Changes to an antibody Fv against a transglycosylase-like protein

The target is a transglycosylase-like protein with an SLT domain, from Pseudorhodoferax soli: MYGIALQESQLTIGRTALPYPWTLNVGGRPERHRDAQAARAALRRYLRAGLTNVDCGPMQVNWRWHQDRLQTVERALDPYINLDVGAQLLADLRRTHGDWRLAIQLYHAGNLNTAERRGRAQRYLASVERRLQRHGHTLAAAIAEQSDGPGARRV

The starting Fv, numbered sequentially along each chain: VH: EVQLVESGAEVVKPGASVKMSCKASGYTFTHHAMHWIKQTPGQGLEWIGAIRPYNGKTSYTQKFKVKATLTSDKSSSTAYMQLSSLTSEDSAVYFCARNIEMRNSPLLYWGQGTSVTVSS VL: DIVMTQSPASLTVSLGQRATISCRASKSVNDNGNDLLHWYQQRPGQPPKLLIYLASLKLSGVPARFNGSGSGTDFTLNIHPVEEEDAATYYCQHSFDGRYTFGSGTKLEIK

All structures and binding outcomes here are predictions, with no measured affinities behind them.

Round 1 took the starting design as its template and changed R to G at VH position 52 and D to E at VL positions 31 and 35. VH R52 had formed a salt bridge with target D68, and VL D31 one with target R64, while VL D35 had no stable contact. The result was a large predicted loss, and the changes were dropped. No reliable pose emerged, but glycine cannot pair with D68, and the longer glutamate may have suited R64 less well.

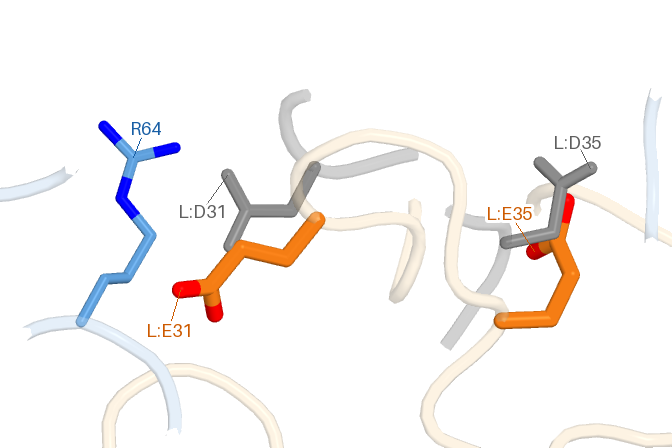
VL D to E at positions 31 and 35 with target R64, showing old side chains in gray, new ones in orange and target residues in blue. Each close-up shows one of several predicted models, with close polar atoms joined by dashes; the description keeps to bonds found in a majority of the models.

Round 2 changed E to K at VH position 101, L to G at VL 57 and L to M at VL 59. VH E101 had lain against target L89, D92 and L93, with hydrogen bonds to H66 and T96. VL L57 had contacted target N111 and N113, and VL L59 had grazed T96. This variant scored far below the template and was discarded. Its placement was uncertain; burying a lysine near leucines and stripping away the VL 57 side chain were both plausible costs.

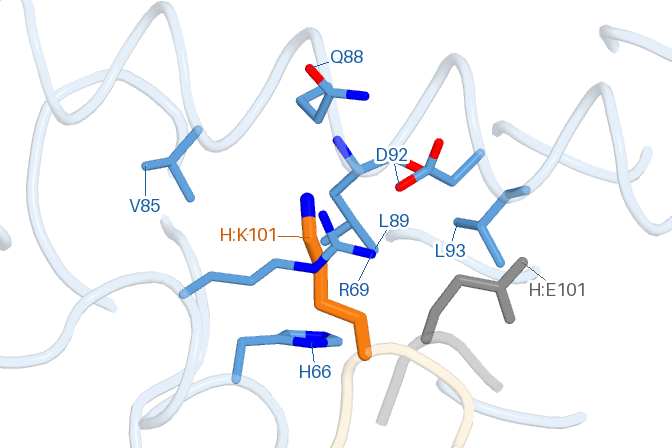
VH E to K at position 101, laid onto the template's pose, with target H66, R69, L89, D92 and L93.

Round 3 changed three VH residues: A to E at position 33, R to S at 52 and R to K at 103. All three had been near target D68, A33 only marginally and the arginines through salt bridges. VH R103 had also rested on target W65, Q67 and D68, hydrogen-bonding to the first two. By the model, the variant was much less likely to bind, so the template stayed. There was no dependable pose, though adding an acid near D68 while replacing both its partners probably worked against it.

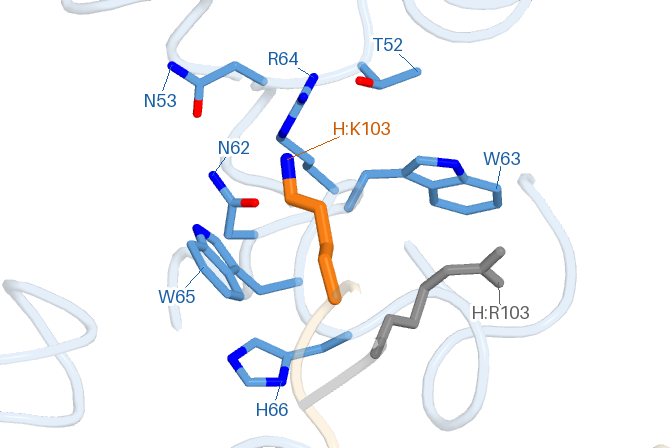
VH R to K at position 103, laid onto the template's pose, with target R64, W65 and H66.

Round 4 changed Y to T at VH position 54, R to N at VH 103 and N to Q at VL 32. VH Y54 had covered target D68 and Q71, VH R103 had spanned W65 to D68, and VL N32 had just reached R64 and R117. The set was predicted to be strongly deleterious and was not kept. The model could not settle on a pose. Both VH replacements were shorter and presumably gave up surface, and asparagine could not supply the salt bridge.

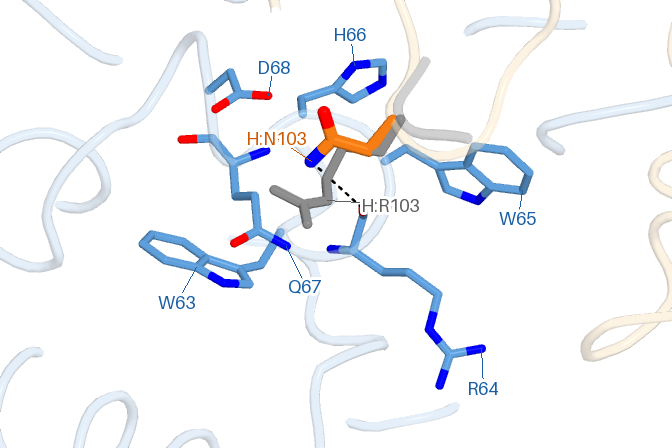
VH R to N at position 103, with target W65, H66, Q67 and D68.

Round 5 changed the first VL loop: N to Y at position 32, G to N at 33 and D to N at 35. VL N32 had skimmed target R64 and R117, G33 had skimmed target N113, and D35 had held no lasting contact. The modelled interaction got stronger, and this became the template. VL Y32 lay against target N53 and R64, with a backbone hydrogen bond to R117. The backbone of VL N33 bonded to target N111, while VL N35 only brushed N113. Elsewhere, VL L54 and S56 gained hydrogen bonds to target N113, and VH E101 lost its bond to T96. An aromatic ring against an arginine is often favorable, but no single change could be credited.

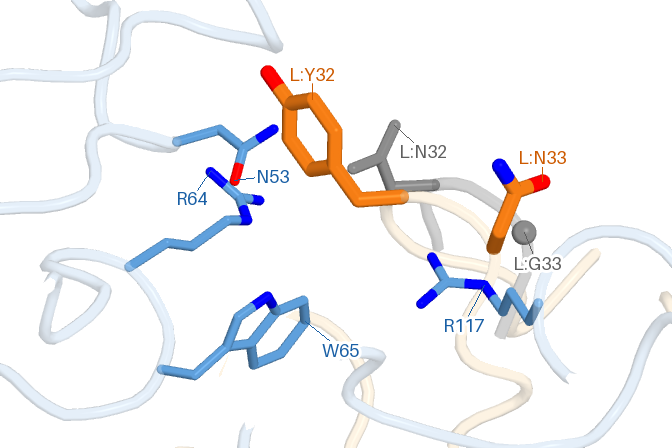
VL N to Y at position 32 and G to N at 33, with target N53, R64, W65 and R117.

Round 6 changed L to Y at VL position 57, where the leucine had sat against target L106 and N111. This gave a predicted loss, and the leucine stayed. The tyrosine kept target L106 but traded N111 for H97. The hydrogen bond from VL K58 to target H97 disappeared, as did contacts from VH I100 to T96 and VH R103 to Q67. The ring seemed too bulky to fit without shifting the interface.

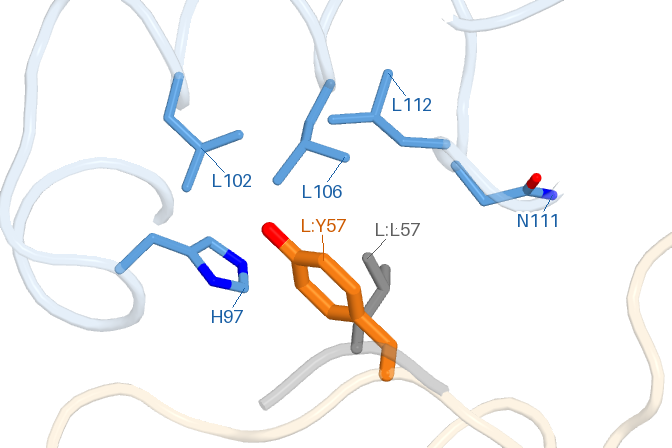
VL L to Y at position 57, with target H97, L106 and N111.

In round 7, N went to K at VL position 33, whose backbone had been hydrogen-bonded to target N111. The change was predicted to be neutral and was not adopted. Lysine kept that bond, although VL Y32 lost its bond to target R117. Because the contact ran through the backbone, exchanging these flexible polar side chains probably mattered little.

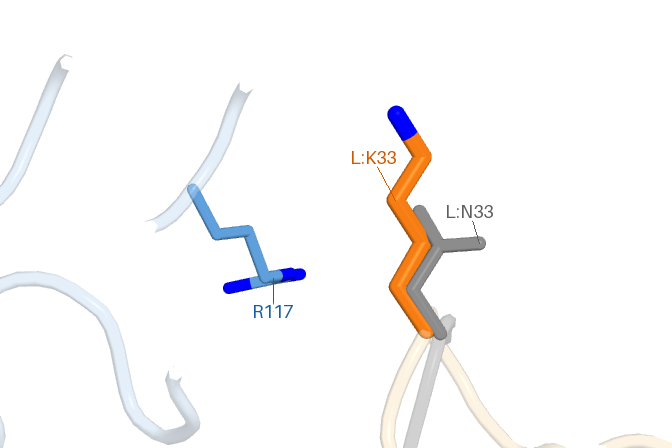
VL N to K at position 33, with target R117.

Round 8 changed E to Y at VH position 101. The glutamate had been lying on target L89 and L93, with backbone hydrogen bonds to H66 and R69. The variant scored above the template and replaced it. Tyrosine preserved those contacts and added packing against target D92, though hydrogen bonds to Q67, N113 and R117 were lost elsewhere. A neutral ring likely suited two leucines and a nearby aspartate better than a negative charge did.

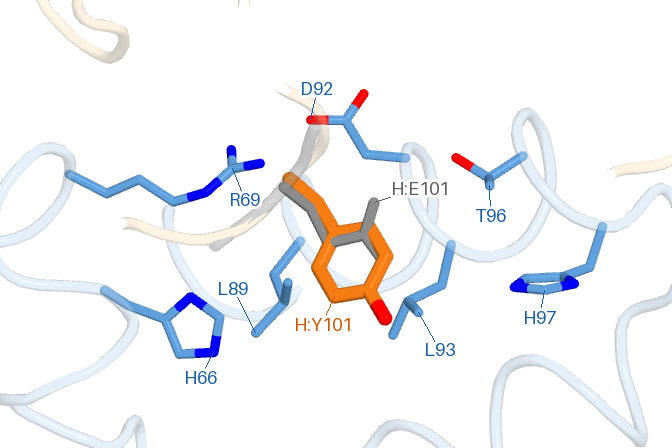
VH E to Y at position 101, with target H66, R69, L89, D92 and L93.

Round 9 made three VH changes: T to H at position 28, R to D at 52 and Y to H at 54. VH T28 had grazed target Q88, R52 had been salt-bridged to D68, and Y54 had leaned on Q71. The modelled interaction became much weaker, and none was retained. With no trustworthy pose the cause remained open, but an aspartate facing target D68 would be expected to repel it.

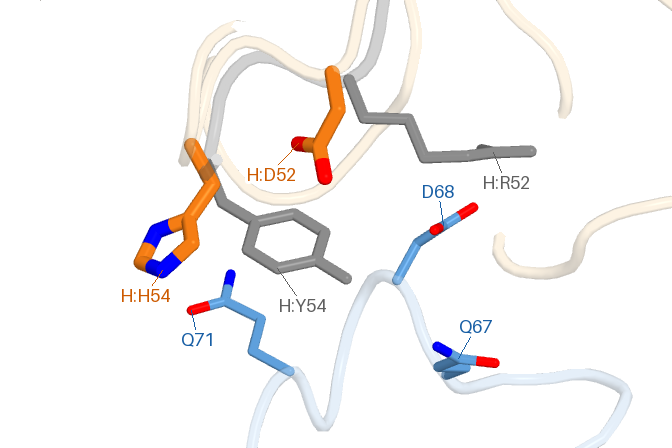
VH R to D at position 52 and Y to H at 54, laid onto the template's pose, with target Q67, D68 and Q71.

Round 10 changed R to H at VH position 52, P to G at VH 106 and N back to G at VL 33. VH R52 had paired with target D68, VH P106 had made no persistent contact, and the VL N33 backbone had bonded to target N111. A large predicted gain made this the new template. VH H52 hydrogen-bonded to target D68, VL G33 kept the N111 bond, and VH G106 stayed off the target. VH Y101 gained packing on target H66 and T96, and VL Y32 recovered its R117 bond. A salt bridge at VH 52 was thus dispensable in this setting. The glycines may have let the loops settle, but the contributions could not be separated.

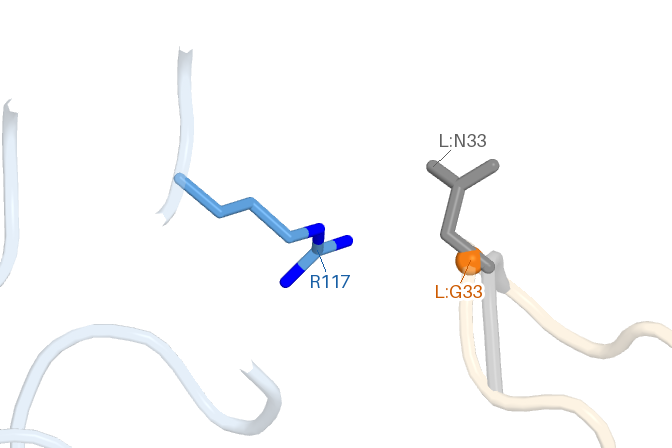
VL N to G at position 33, with target R117.

Round 11 changed three VL residues: L to I at position 36, L to D at 54 and L to A at 59. VL L36 had rested on target W65, while L54 and L59 had only brushed target G110 and T96, respectively. The variant was far less likely to bind, by the model, and was set aside. VL I36 lost W65, D54 grazed target N113, and A59 still grazed T96. VH Y101 also came off target H66. Losing cover on the tryptophan may have hurt, as may placing a charge at the interface rim.

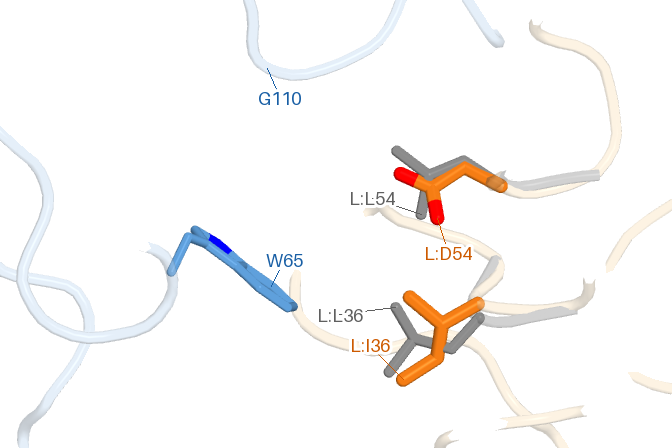
VL L to I at position 36 and L to D at 54, with target W65 and G110.

Round 12 changed Y to F at VH position 54, where the ring had lain across target D68 and Q71. It scored about level with the template, which was kept. Phenylalanine held on to target Q71 and touched T72 in place of D68, suggesting that the hydroxyl added little.

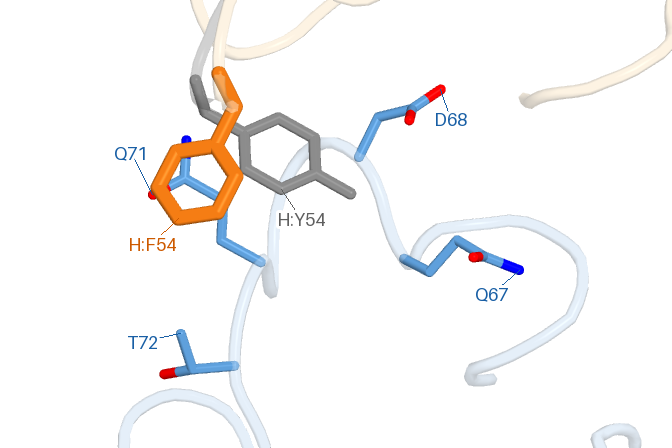
VH Y to F at position 54, with target D68, Q71 and T72.

Round 13 changed Y to W at VH position 101, R to Y at VH 103 and L to D at VL 59. VH Y101 had nestled among target H66, L89, L93 and T96, VH R103 had bound W65, Q67 and D68, and VL L59 had skimmed T96. The combination was predicted to be highly deleterious and was dropped. No credible pose was found. Tryptophan may have overfilled its site, and tyrosine could not replace the salt bridge to target D68.

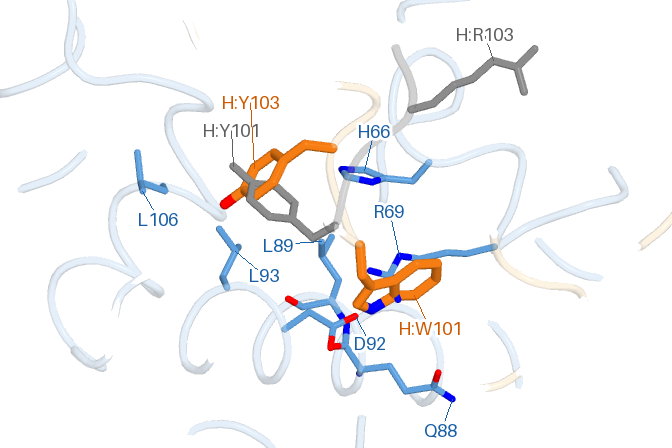
VH Y to W at position 101 and R to Y at 103, laid onto the template's pose, with target H66, R69, L89, D92 and L93.

In round 14, N went to G at VL position 35, which had made only glancing contact with target N113. The modelled interaction was essentially unchanged, and the asparagine stayed. Glycine made no stable contact. VL G33 and N34 gained hydrogen bonds to target R117 while losing contacts with N111 and W65, respectively, so the loop's gains and losses apparently balanced.

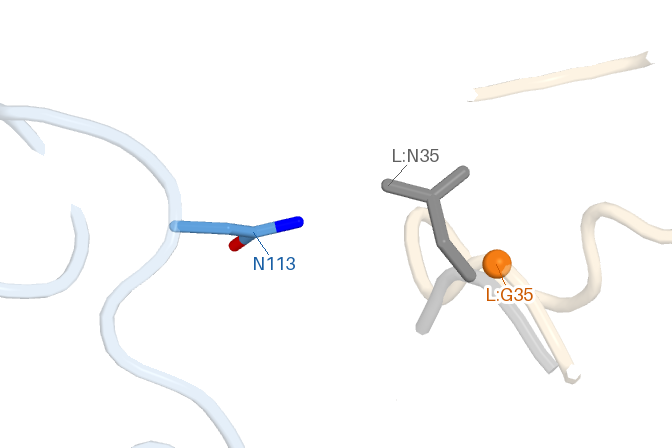
VL N to G at position 35, with target N113.

Round 15 changed G to W at VL position 33, where the glycine backbone had bonded to target N111. The outcome was a predicted loss, and glycine was retained. Tryptophan kept that bond, added one to target N113 and packed against R64 and W65. However, VH T30 lost its bond to target Q71, VH Y54 left D68, and VH H52 shifted its bond to the D68 backbone. The large ring may have bought local contact by displacing VH.

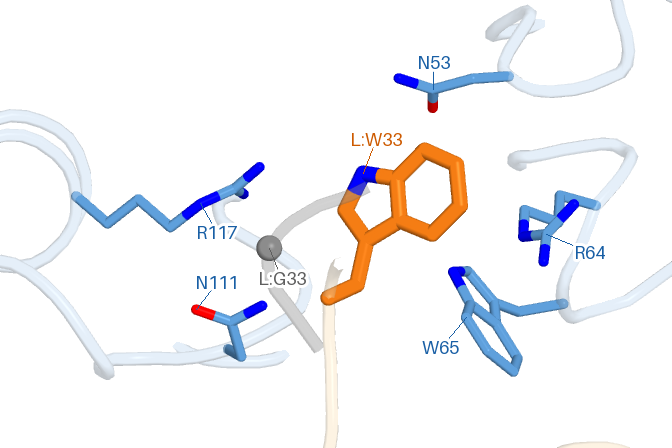
VL G to W at position 33, with target R64, W65 and N111.

The best design came from round 10 and scored far above the start, with a confidently predicted interface. It carried VH H52, Y101 and G106 together with VL Y32 and N35: VH: EVQLVESGAEVVKPGASVKMSCKASGYTFTHHAMHWIKQTPGQGLEWIGAIHPYNGKTSYTQKFKVKATLTSDKSSSTAYMQLSSLTSEDSAVYFCARNIYMRNSGLLYWGQGTSVTVSS VL: DIVMTQSPASLTVSLGQRATISCRASKSVNDYGNNLLHWYQQRPGQPPKLLIYLASLKLSGVPARFNGSGSGTDFTLNIHPVEEEDAATYYCQHSFDGRYTFGSGTKLEIK

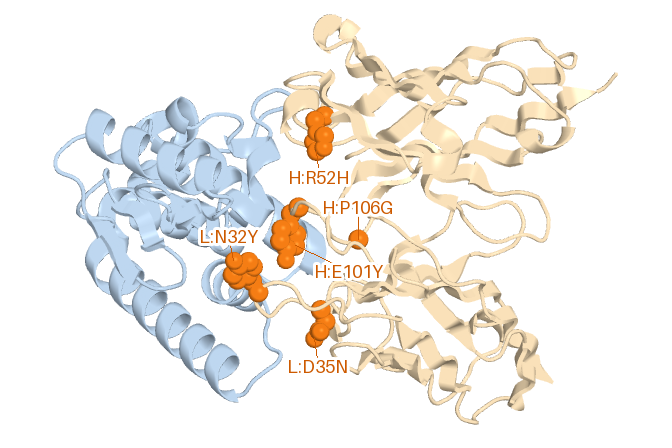
The final complex, with the target in pale blue, the Fv in pale orange and side chains that differ from the start as orange spheres.

The predictions favor a binder that surrounds target R64 to Q71 and reaches the helix carrying L89 to H97. At VH 101 they prefer tyrosine to glutamate against target L89 and L93, the one gain traced to a single change. Around target D68 they favor a hydrogen-bonding histidine at VH 52, an aromatic ring at VH 54 and arginine at VH 103, although that arginine was only ever replaced alongside other changes.

On the VL side, the favored design put D31 and Y32 against target R64, with L36 joining VH M102 and R103 on target W65. It had leucine at VL 57 against target L106, and framework VL Y53 on target H97. VL 33 worked through its backbone, suiting glycine or a flexible polar residue, while VL 35 was equally well served by asparagine or glycine. The predictions argue against large rings at VL 33 and 57 and, less directly, against acids near target D68, a charge at VH 101 and removing cover from target W65.